# Shaping a minibinder against a TfoX N-terminal domain-containing protein

The starting design is a 64-residue minibinder that rests two helices against its target, a TfoX N-terminal domain-containing protein from Actinomycetes.

Target sequence: MLTGALALSMAYDEELADRIREVLSGETGVTEKAMFGGLAFLRNGNMAVAANREGHIMVRVPREETEEILGRDHVEPMVMSGREIKGWVHVDKAGVAADDQLRDWVRLGWDLVATLPPK

Starting design: EEIHYYEVPVEYKGKTIYFELVLYDFDEEEMQRQVIEKLRKNGVEDEFMLDLLREAYDKVKEQQ

Computed backbone of the complex, before any changes:
């Protein structure tokens, strides 16, 4: 099997993507689409989570809860063009090392998106 | 080196936002920067930024 060094050169962490697929295996309305810097997982056309190259998961969170969630261990702000954005966070590799941790984060984003109009 | 032009329509709250991207080489980071700038200029809220960024990515790929 390929080493981790080759995996780091890819557009997203394939192992993380596989783990996300497993969490979502019983769900409907799932699509996967390439994005700048990763692989997005969409529920009925709305982005819920994404896997990036570094093994971080990008997670959609309630806009008004972003600041509180950023106070949790292993959670980092989503930065776009030098500005922190509300409504999304990164969770680093350590923060999703356990399957239960990953499941909880994926569920947060996935369940939030269920409240949005389909696209 | 070539100059690449992309026309990018994206849908936001029932309206179409149109913009053109001008890139010298295929440079995804610069493309992302330009898209974000145009979306912000058009009043796109933070929580929808990634959705529209991904939509813009699709439009660019369609034109390659």
């Amino acid at each position: 099997m390929l080493t981790g060094a080759l995996a780091l050169s890819m557009a997203y962490d394939e192992e993380l993507a596989d783990r996300i697929r497993e969490v979502l295996s019983g769900e409907t309305g799932v699509t996967e689409k390439a994005m700048f810097g990763g692989l997005a997982f969409l529920r009925n056309g709305n982005m819920a989570v994404a896997a990036n190259r570094e093994g971080h998961i990008m997670v959609r969170v309630p806009r008004e809860e972003t600041e509180e969630i950023l106070g949790r261990d292993h959670v980092e702000p989503m930065v776009m063009s030098g500005r922190e954005i509300k409504g999304w966070v990164h969770v680093d590799k350590a923060g999703v090392a356990a399957d239960d941790q990953l499941r909880d984060w994926v569920r947060l984003g996935w369940d939030l998106v269920a409240t949005l109009p389909p696209k | 080196e070539e100059i690449h032009y992309y026309e990018v329509p994206v849908e936001y709250k029932g309206k179409t936002i149109y913009f053109e991207l001008v890139l010298y080489d295929f440079d995804e980071e610069e493309m992302q920067r330009q898209v974000i700038e145009k979306l912000r200029k058009n009043g796109v809220e933070d929580e929808f930024m990634l959705d529209l960024l991904r939509e813009a990515y699709d439009k660019v790929k369609e034109q390659q």

In binder helix 1, E28 and Q32 lie against target F36, while I36 and R40 meet the target loop carrying M80 and R83. Helix 2 supplies most of the interface. Its L50 nestles among target M47, M80 and W88, and its E47, D51 and D58 form salt bridges with target R63, R60 and K33, respectively.

However believable they seem, all structures and binding effects here are computed rather than measured. Each round modifies the best design so far and is judged against it.

## Helix 2 and the target's methionines

Round 1. Does Y5F/R54L hurt or help binding?

Result: It is predicted to help, and both substitutions are kept. Binder R54 holds a positive charge near target K33. Leucine removes that charge, still touches target K33 and M47, and exchanges target M35 for L42. Relief of repulsion is a likely reason, since strand position 5 has no lasting target contact, but neither substitution is tested alone.

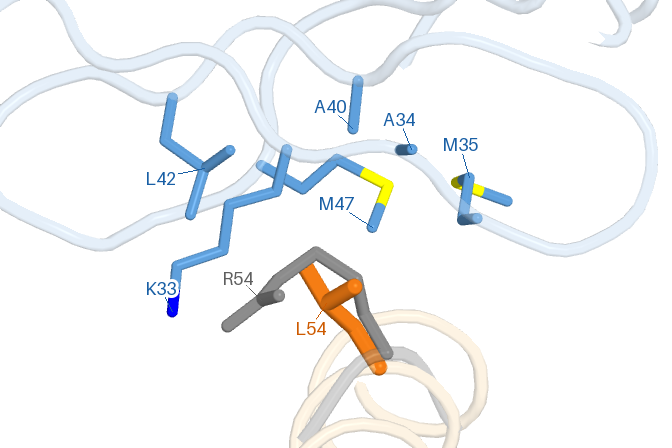
R54L near target K33, M35, L42 and M47, with the old side chain gray, the new one orange and target residues blue. Each close-up shows one of several predicted models, with close polar atoms joined by dashes; the description keeps to bonds found in a majority of the models.

Round 2. Would I36L/L54R make a stronger or weaker binder?

Result: Weaker, by prediction, so it is set aside. Arginine keeps leucine's neighbours but again puts like charges together at target K33. In helix 1, L36 holds target M80 and loses S81. The outcome fits a preference for an uncharged position 54, though I36L may contribute.

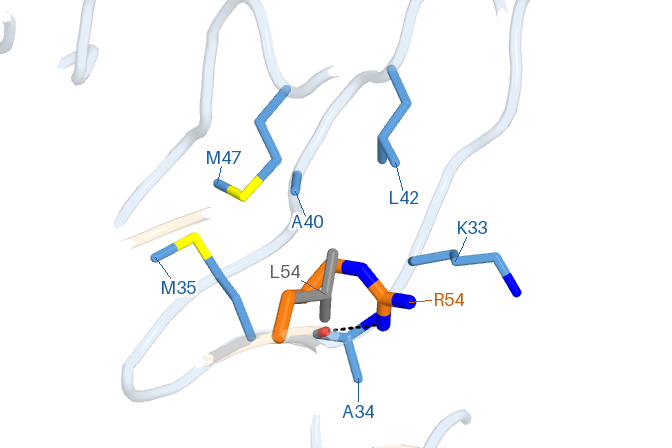
L54R beside target K33, L42 and M47.

Round 3. How would you characterise the effect of L50P/D51N?

Result: Favourable: predicted binding improves, and both are carried forward. Proline, early in helix 2, retains target M47, M80 and W88 and adds M78 and I85. N51 gives up the salt bridge to target R60, but hydrogen-bonds to the backbone of target G45 as well as M47, and touches target N46 and K119. A closer fit at either position could explain the gain.

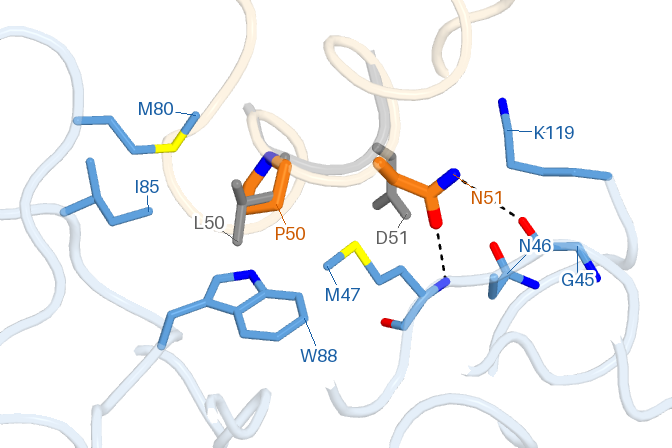
L50P/D51N among target G45, N46, M47, M80, I85, W88 and K119.

Round 4. Does M49F/E55Q help or hurt?

Result: It hurts modelled binding and is dropped. The larger F49 reaches target I85 in addition to M80. Neutral Q55 loses the salt bridge to target K119, which also parts from binder E11 and N51. Releasing that lysine may outweigh the added packing.

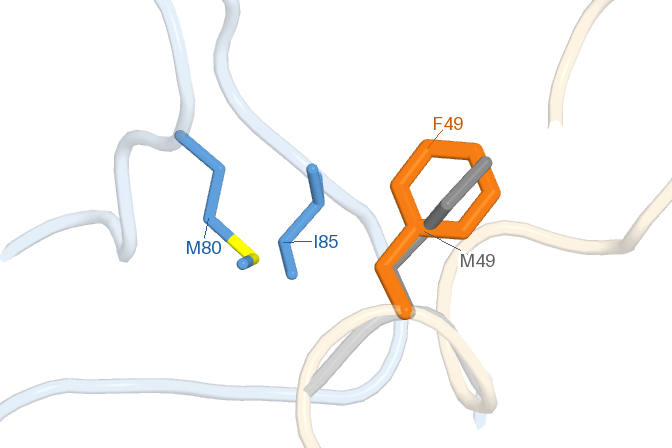
M49F beside target M80 and I85.

## The acidic side chains around the interface

Round 5. Would you expect a stronger or weaker binder from E11T/E47K?

Result: Much weaker in the prediction, and it is discarded. K47 loses glutamate's salt bridge to target R63, its packing with target R60 and its backbone hydrogen bond to target K86. Strand position 11 keeps its backbone bond to target K119, so the charge reversal near the arginines is the likelier cause.

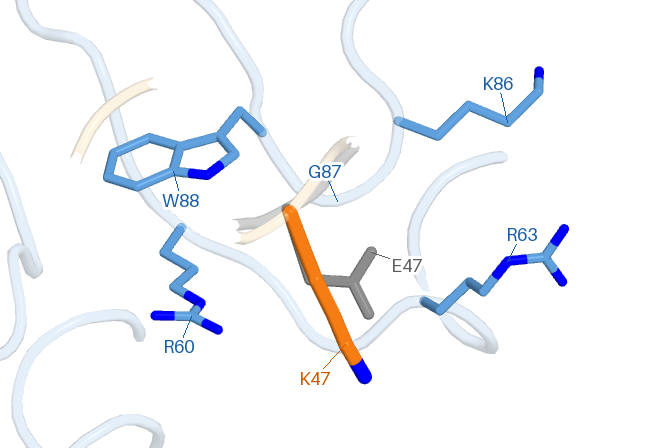
E47K with target R60, R63, K86 and W88.

Round 6. What is the effect of D46E/F48T on binding?

Result: Unfavourable: computed binding suffers, and neither is kept. The longer E46 still bonds to the backbone of target K86 but no longer packs against that residue. Position 48 only grazes target R60 either way. Binder E47 and M49 also lose packing, suggesting that the start of helix 2 sits less snugly.

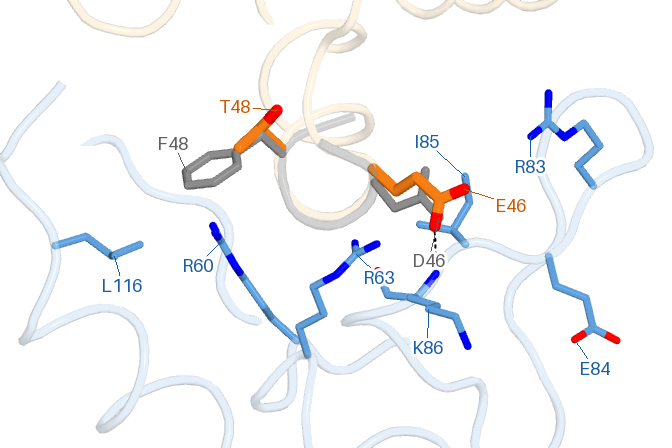
D46E/F48T near target R60, R63, I85 and K86.

Round 7. Does E28D hurt or help?

Result: Neither; predicted binding is about the same, and E28 stays. Both acids lean on target F36, so this helix 1 contact apparently tolerates a shorter side chain.

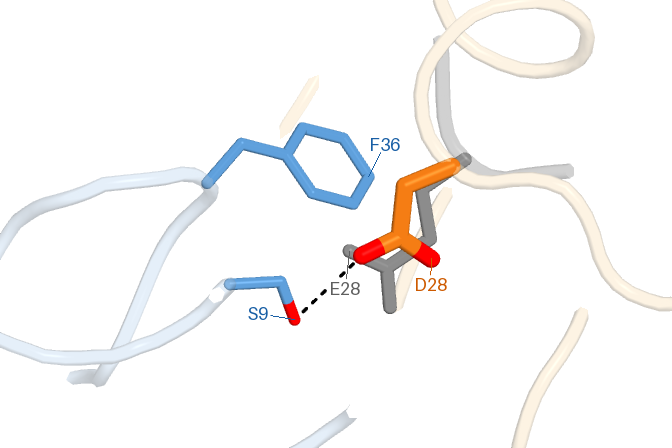
E28D with target S9 and F36.

Round 8. Is the binder stronger or weaker with D46T?

Result: Neither; it is predicted to be comparable, and D46 remains. Threonine preserves the contacts with target I85 and K86 and adds a hydrogen bond to target R63. Elsewhere, contacts with the target's M80 loop are both gained and lost, perhaps cancelling out.

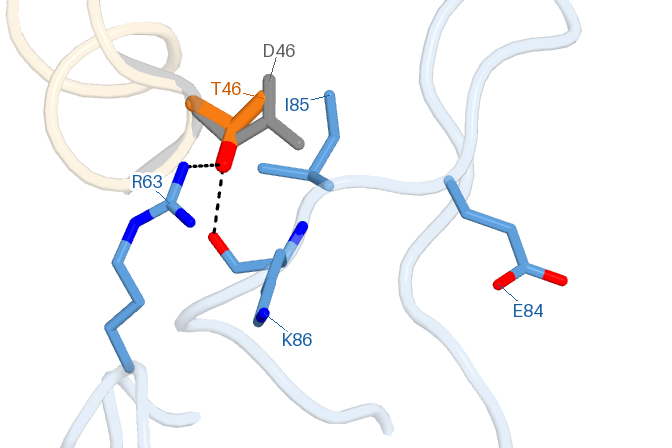
D46T beside target R63, I85 and K86.

Round 9. How does D58L affect binding?

Result: Favourably: modelled binding improves, and L58 joins the best design so far. A salt bridge to target K33 gives way to packing against the same lysine, while binder M31, Q32 and L53 gain contact with target F36. Lysine has a long hydrocarbon stem, and covering it may be worth more than an ion pair that competes with water.

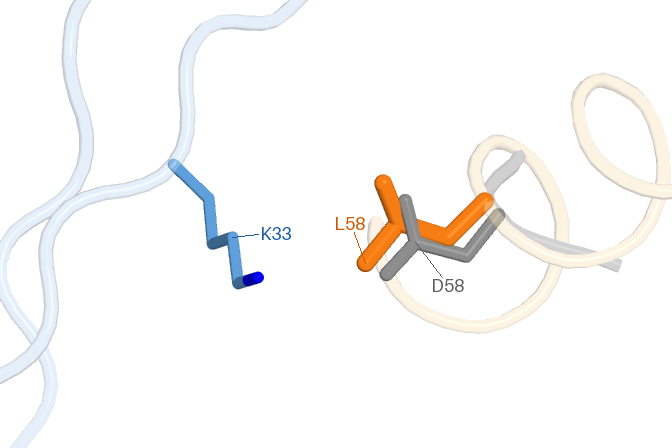
D58L next to target K33.

## Along the target's loops

Round 10. Does N51T help or hurt binding?

Result: Neither, as computed, so N51 is retained. Threonine keeps the hydrogen bond to the backbone of target M47 and the contact with target K119. It lets go of target G45 and N46, which suggests those contacts are dispensable.

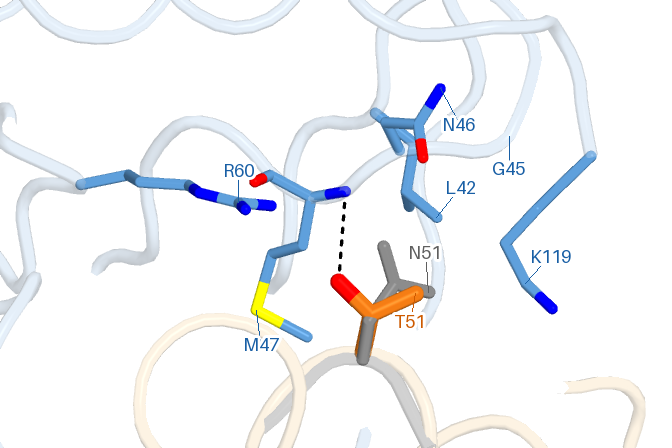
N51T among target G45, N46, M47 and K119.

Round 11. Would E45F give a stronger or weaker binder?

Result: Weaker, according to the prediction, and E45 stays. This binder loop glutamate has no persistent partner on the target, whereas phenylalanine lies against target M80, R83 and I85. The added contacts do not explain the decline.

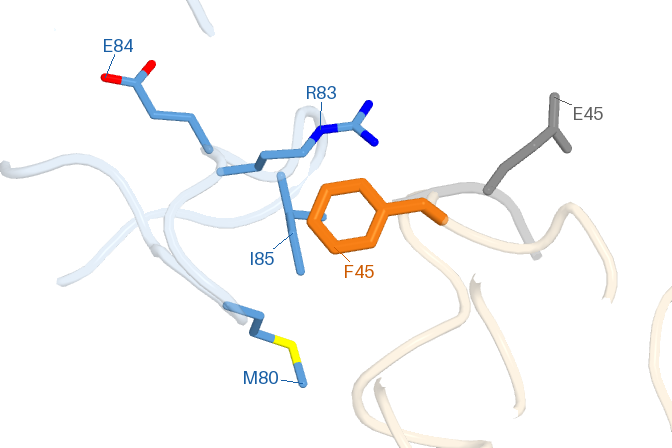
E45F near target M80, R83 and I85, with the old binder laid onto the new pose.

Round 12. How would you describe the effect of R40H/F48D?

Result: Unfavourable: expected binding falls, and the pair is dropped. H40 replaces a like-charge encounter with target R83 by a hydrogen bond, and D48 trades packing for a salt bridge with target R60. However, arginine's bond to the backbone of target M80 disappears, and binder P50 loses target I85. These losses may outweigh the better charge match.

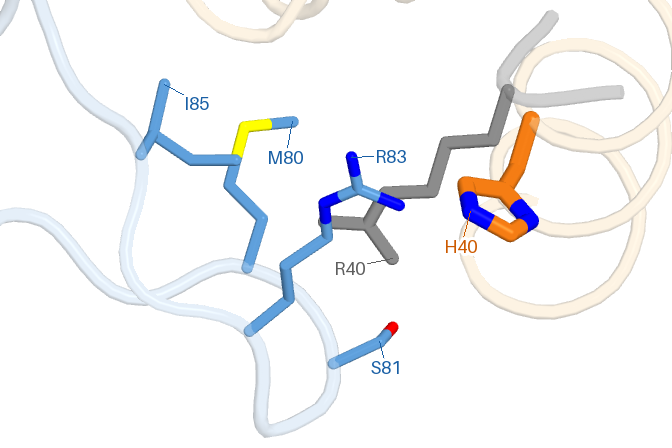
R40H with target M80, S81, R83 and I85.

Round 13. Does R33K in the binder hurt or help?

Result: Neither; the prediction is much as before, and arginine stays. Both side chains are positive and only brush target S81 from helix 1, so little changes at the interface.

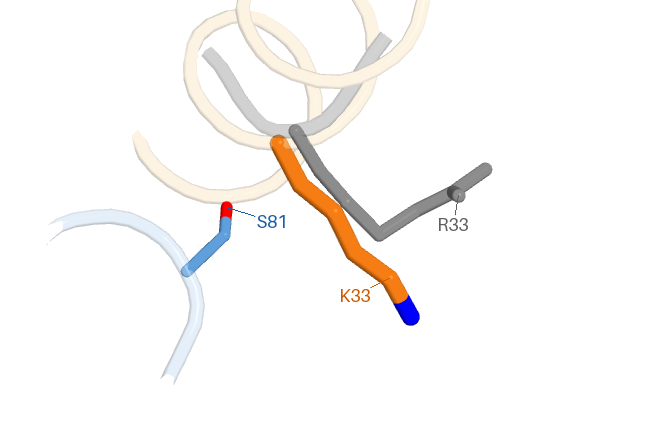
Binder R33K near target S81.

Round 14. With I36H/L52H, is the binder stronger or weaker?

Result: Far weaker as modelled, and it is not kept. H36 still touches target M80 and S81 and adds a hydrogen bond to the serine, while position 52 remains at the fringe of target K119. Yet binder E11 and R40 lose their hydrogen bonds to the target, and binder M31 leaves target F36. Replacing hydrophobic side chains with more polar rings may unsettle the helices, though the two effects cannot be separated.

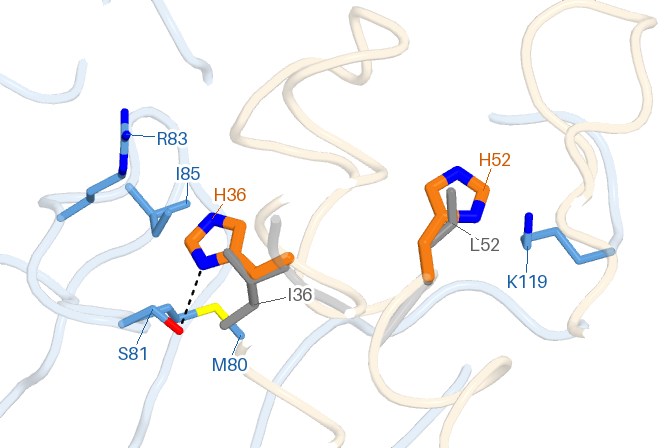
I36H/L52H with target M80, S81, R83 and K119.

## The centre of the interface and its flank

Round 15. What effect does E47D/P50M have on binding?

Result: Very unfavourable: predicted binding drops sharply, and both are discarded. The shorter D47 retains the salt bridge to target R63 but loses the backbone hydrogen bonds to target K86 and W88. M50 lacks proline's contacts with target M78 and I85, and the binder shifts on the target. Conserving charge and hydrophobicity seems insufficient when shape changes here.

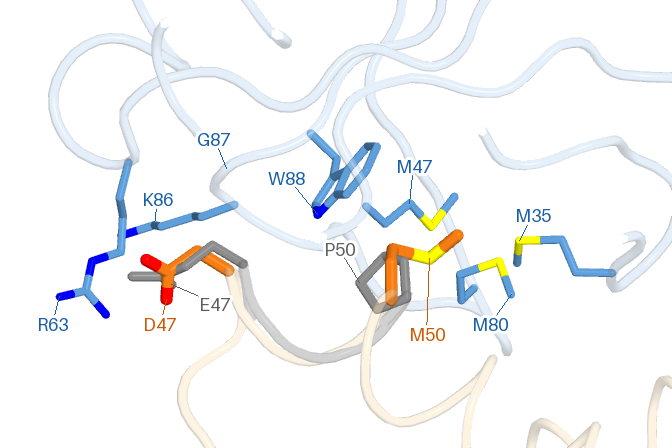
E47D/P50M among target M47, R63, M80, K86 and W88.

Round 16. Does E11D/L52D hurt or help?

Result: It hurts predicted binding greatly and is set aside. Beforehand, E11 bonds through its backbone to target K119, which L52 scarcely reaches. The variant cannot be placed reliably, so its contacts are unknown. Aspartate is a poor helix former and might destabilise helix 2, but E11D could also matter.

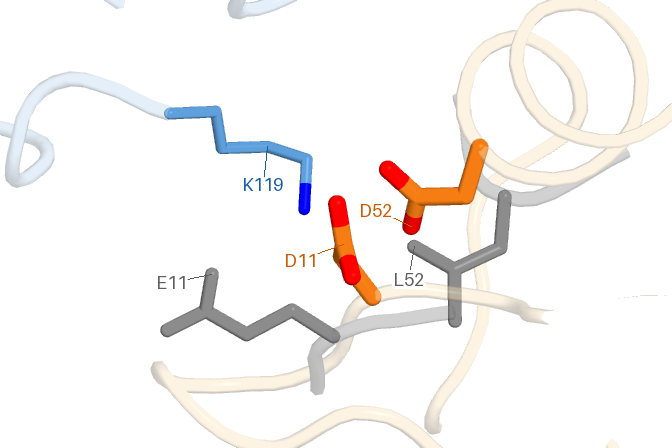
E11D/L52D near target K119, with the variant laid onto the earlier design's pose.

## What this target wants from a binder

The best design overall comes from round 9 and carries Y5F/L50P/D51N/R54L/D58L. It is predicted to bind far better than the start, with a confidently modelled interface.

Final design: EEIHFYEVPVEYKGKTIYFELVLYDFDEEEMQRQVIEKLRKNGVEDEFMPNLLLEAYLKVKEQQ

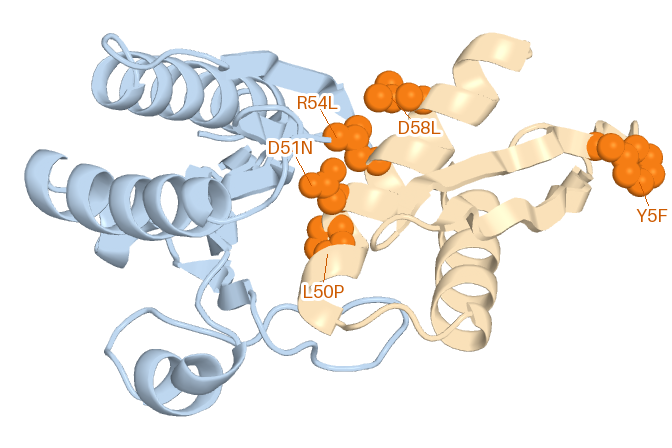
The whole final complex, with the target pale blue, the binder pale orange and side chains that differ from the start as orange spheres.

The predictions favour a closely fitting, largely nonpolar face on helix 2. Binder P50 sits among target M47, M78, M80, I85 and W88, binder L53 and Y57 cover target M35 and F36, and leucines at 54 and 58 meet target K33. Of the retained substitutions, only D58L shows its benefit in isolation.

Around this face, they favour glutamate at binder position 47 for target R60 and R63, and small hydrogen-bonding side chains at 46 (aspartate or threonine) and 51 (asparagine or threonine). Paired substitutions also suggest keeping binder I36 and R40 against the target's M80 loop, E55 opposite target K119, and leucine at 52 despite its slight contact. Binder positions 28 and 33 accept conservative swaps.

The predictions argue against phenylalanine at binder position 45 and, less directly, against positive charge at 47 or 54 and polar replacements at 36, 48 or 52. An extra contact or salt bridge does not by itself ensure better predicted binding.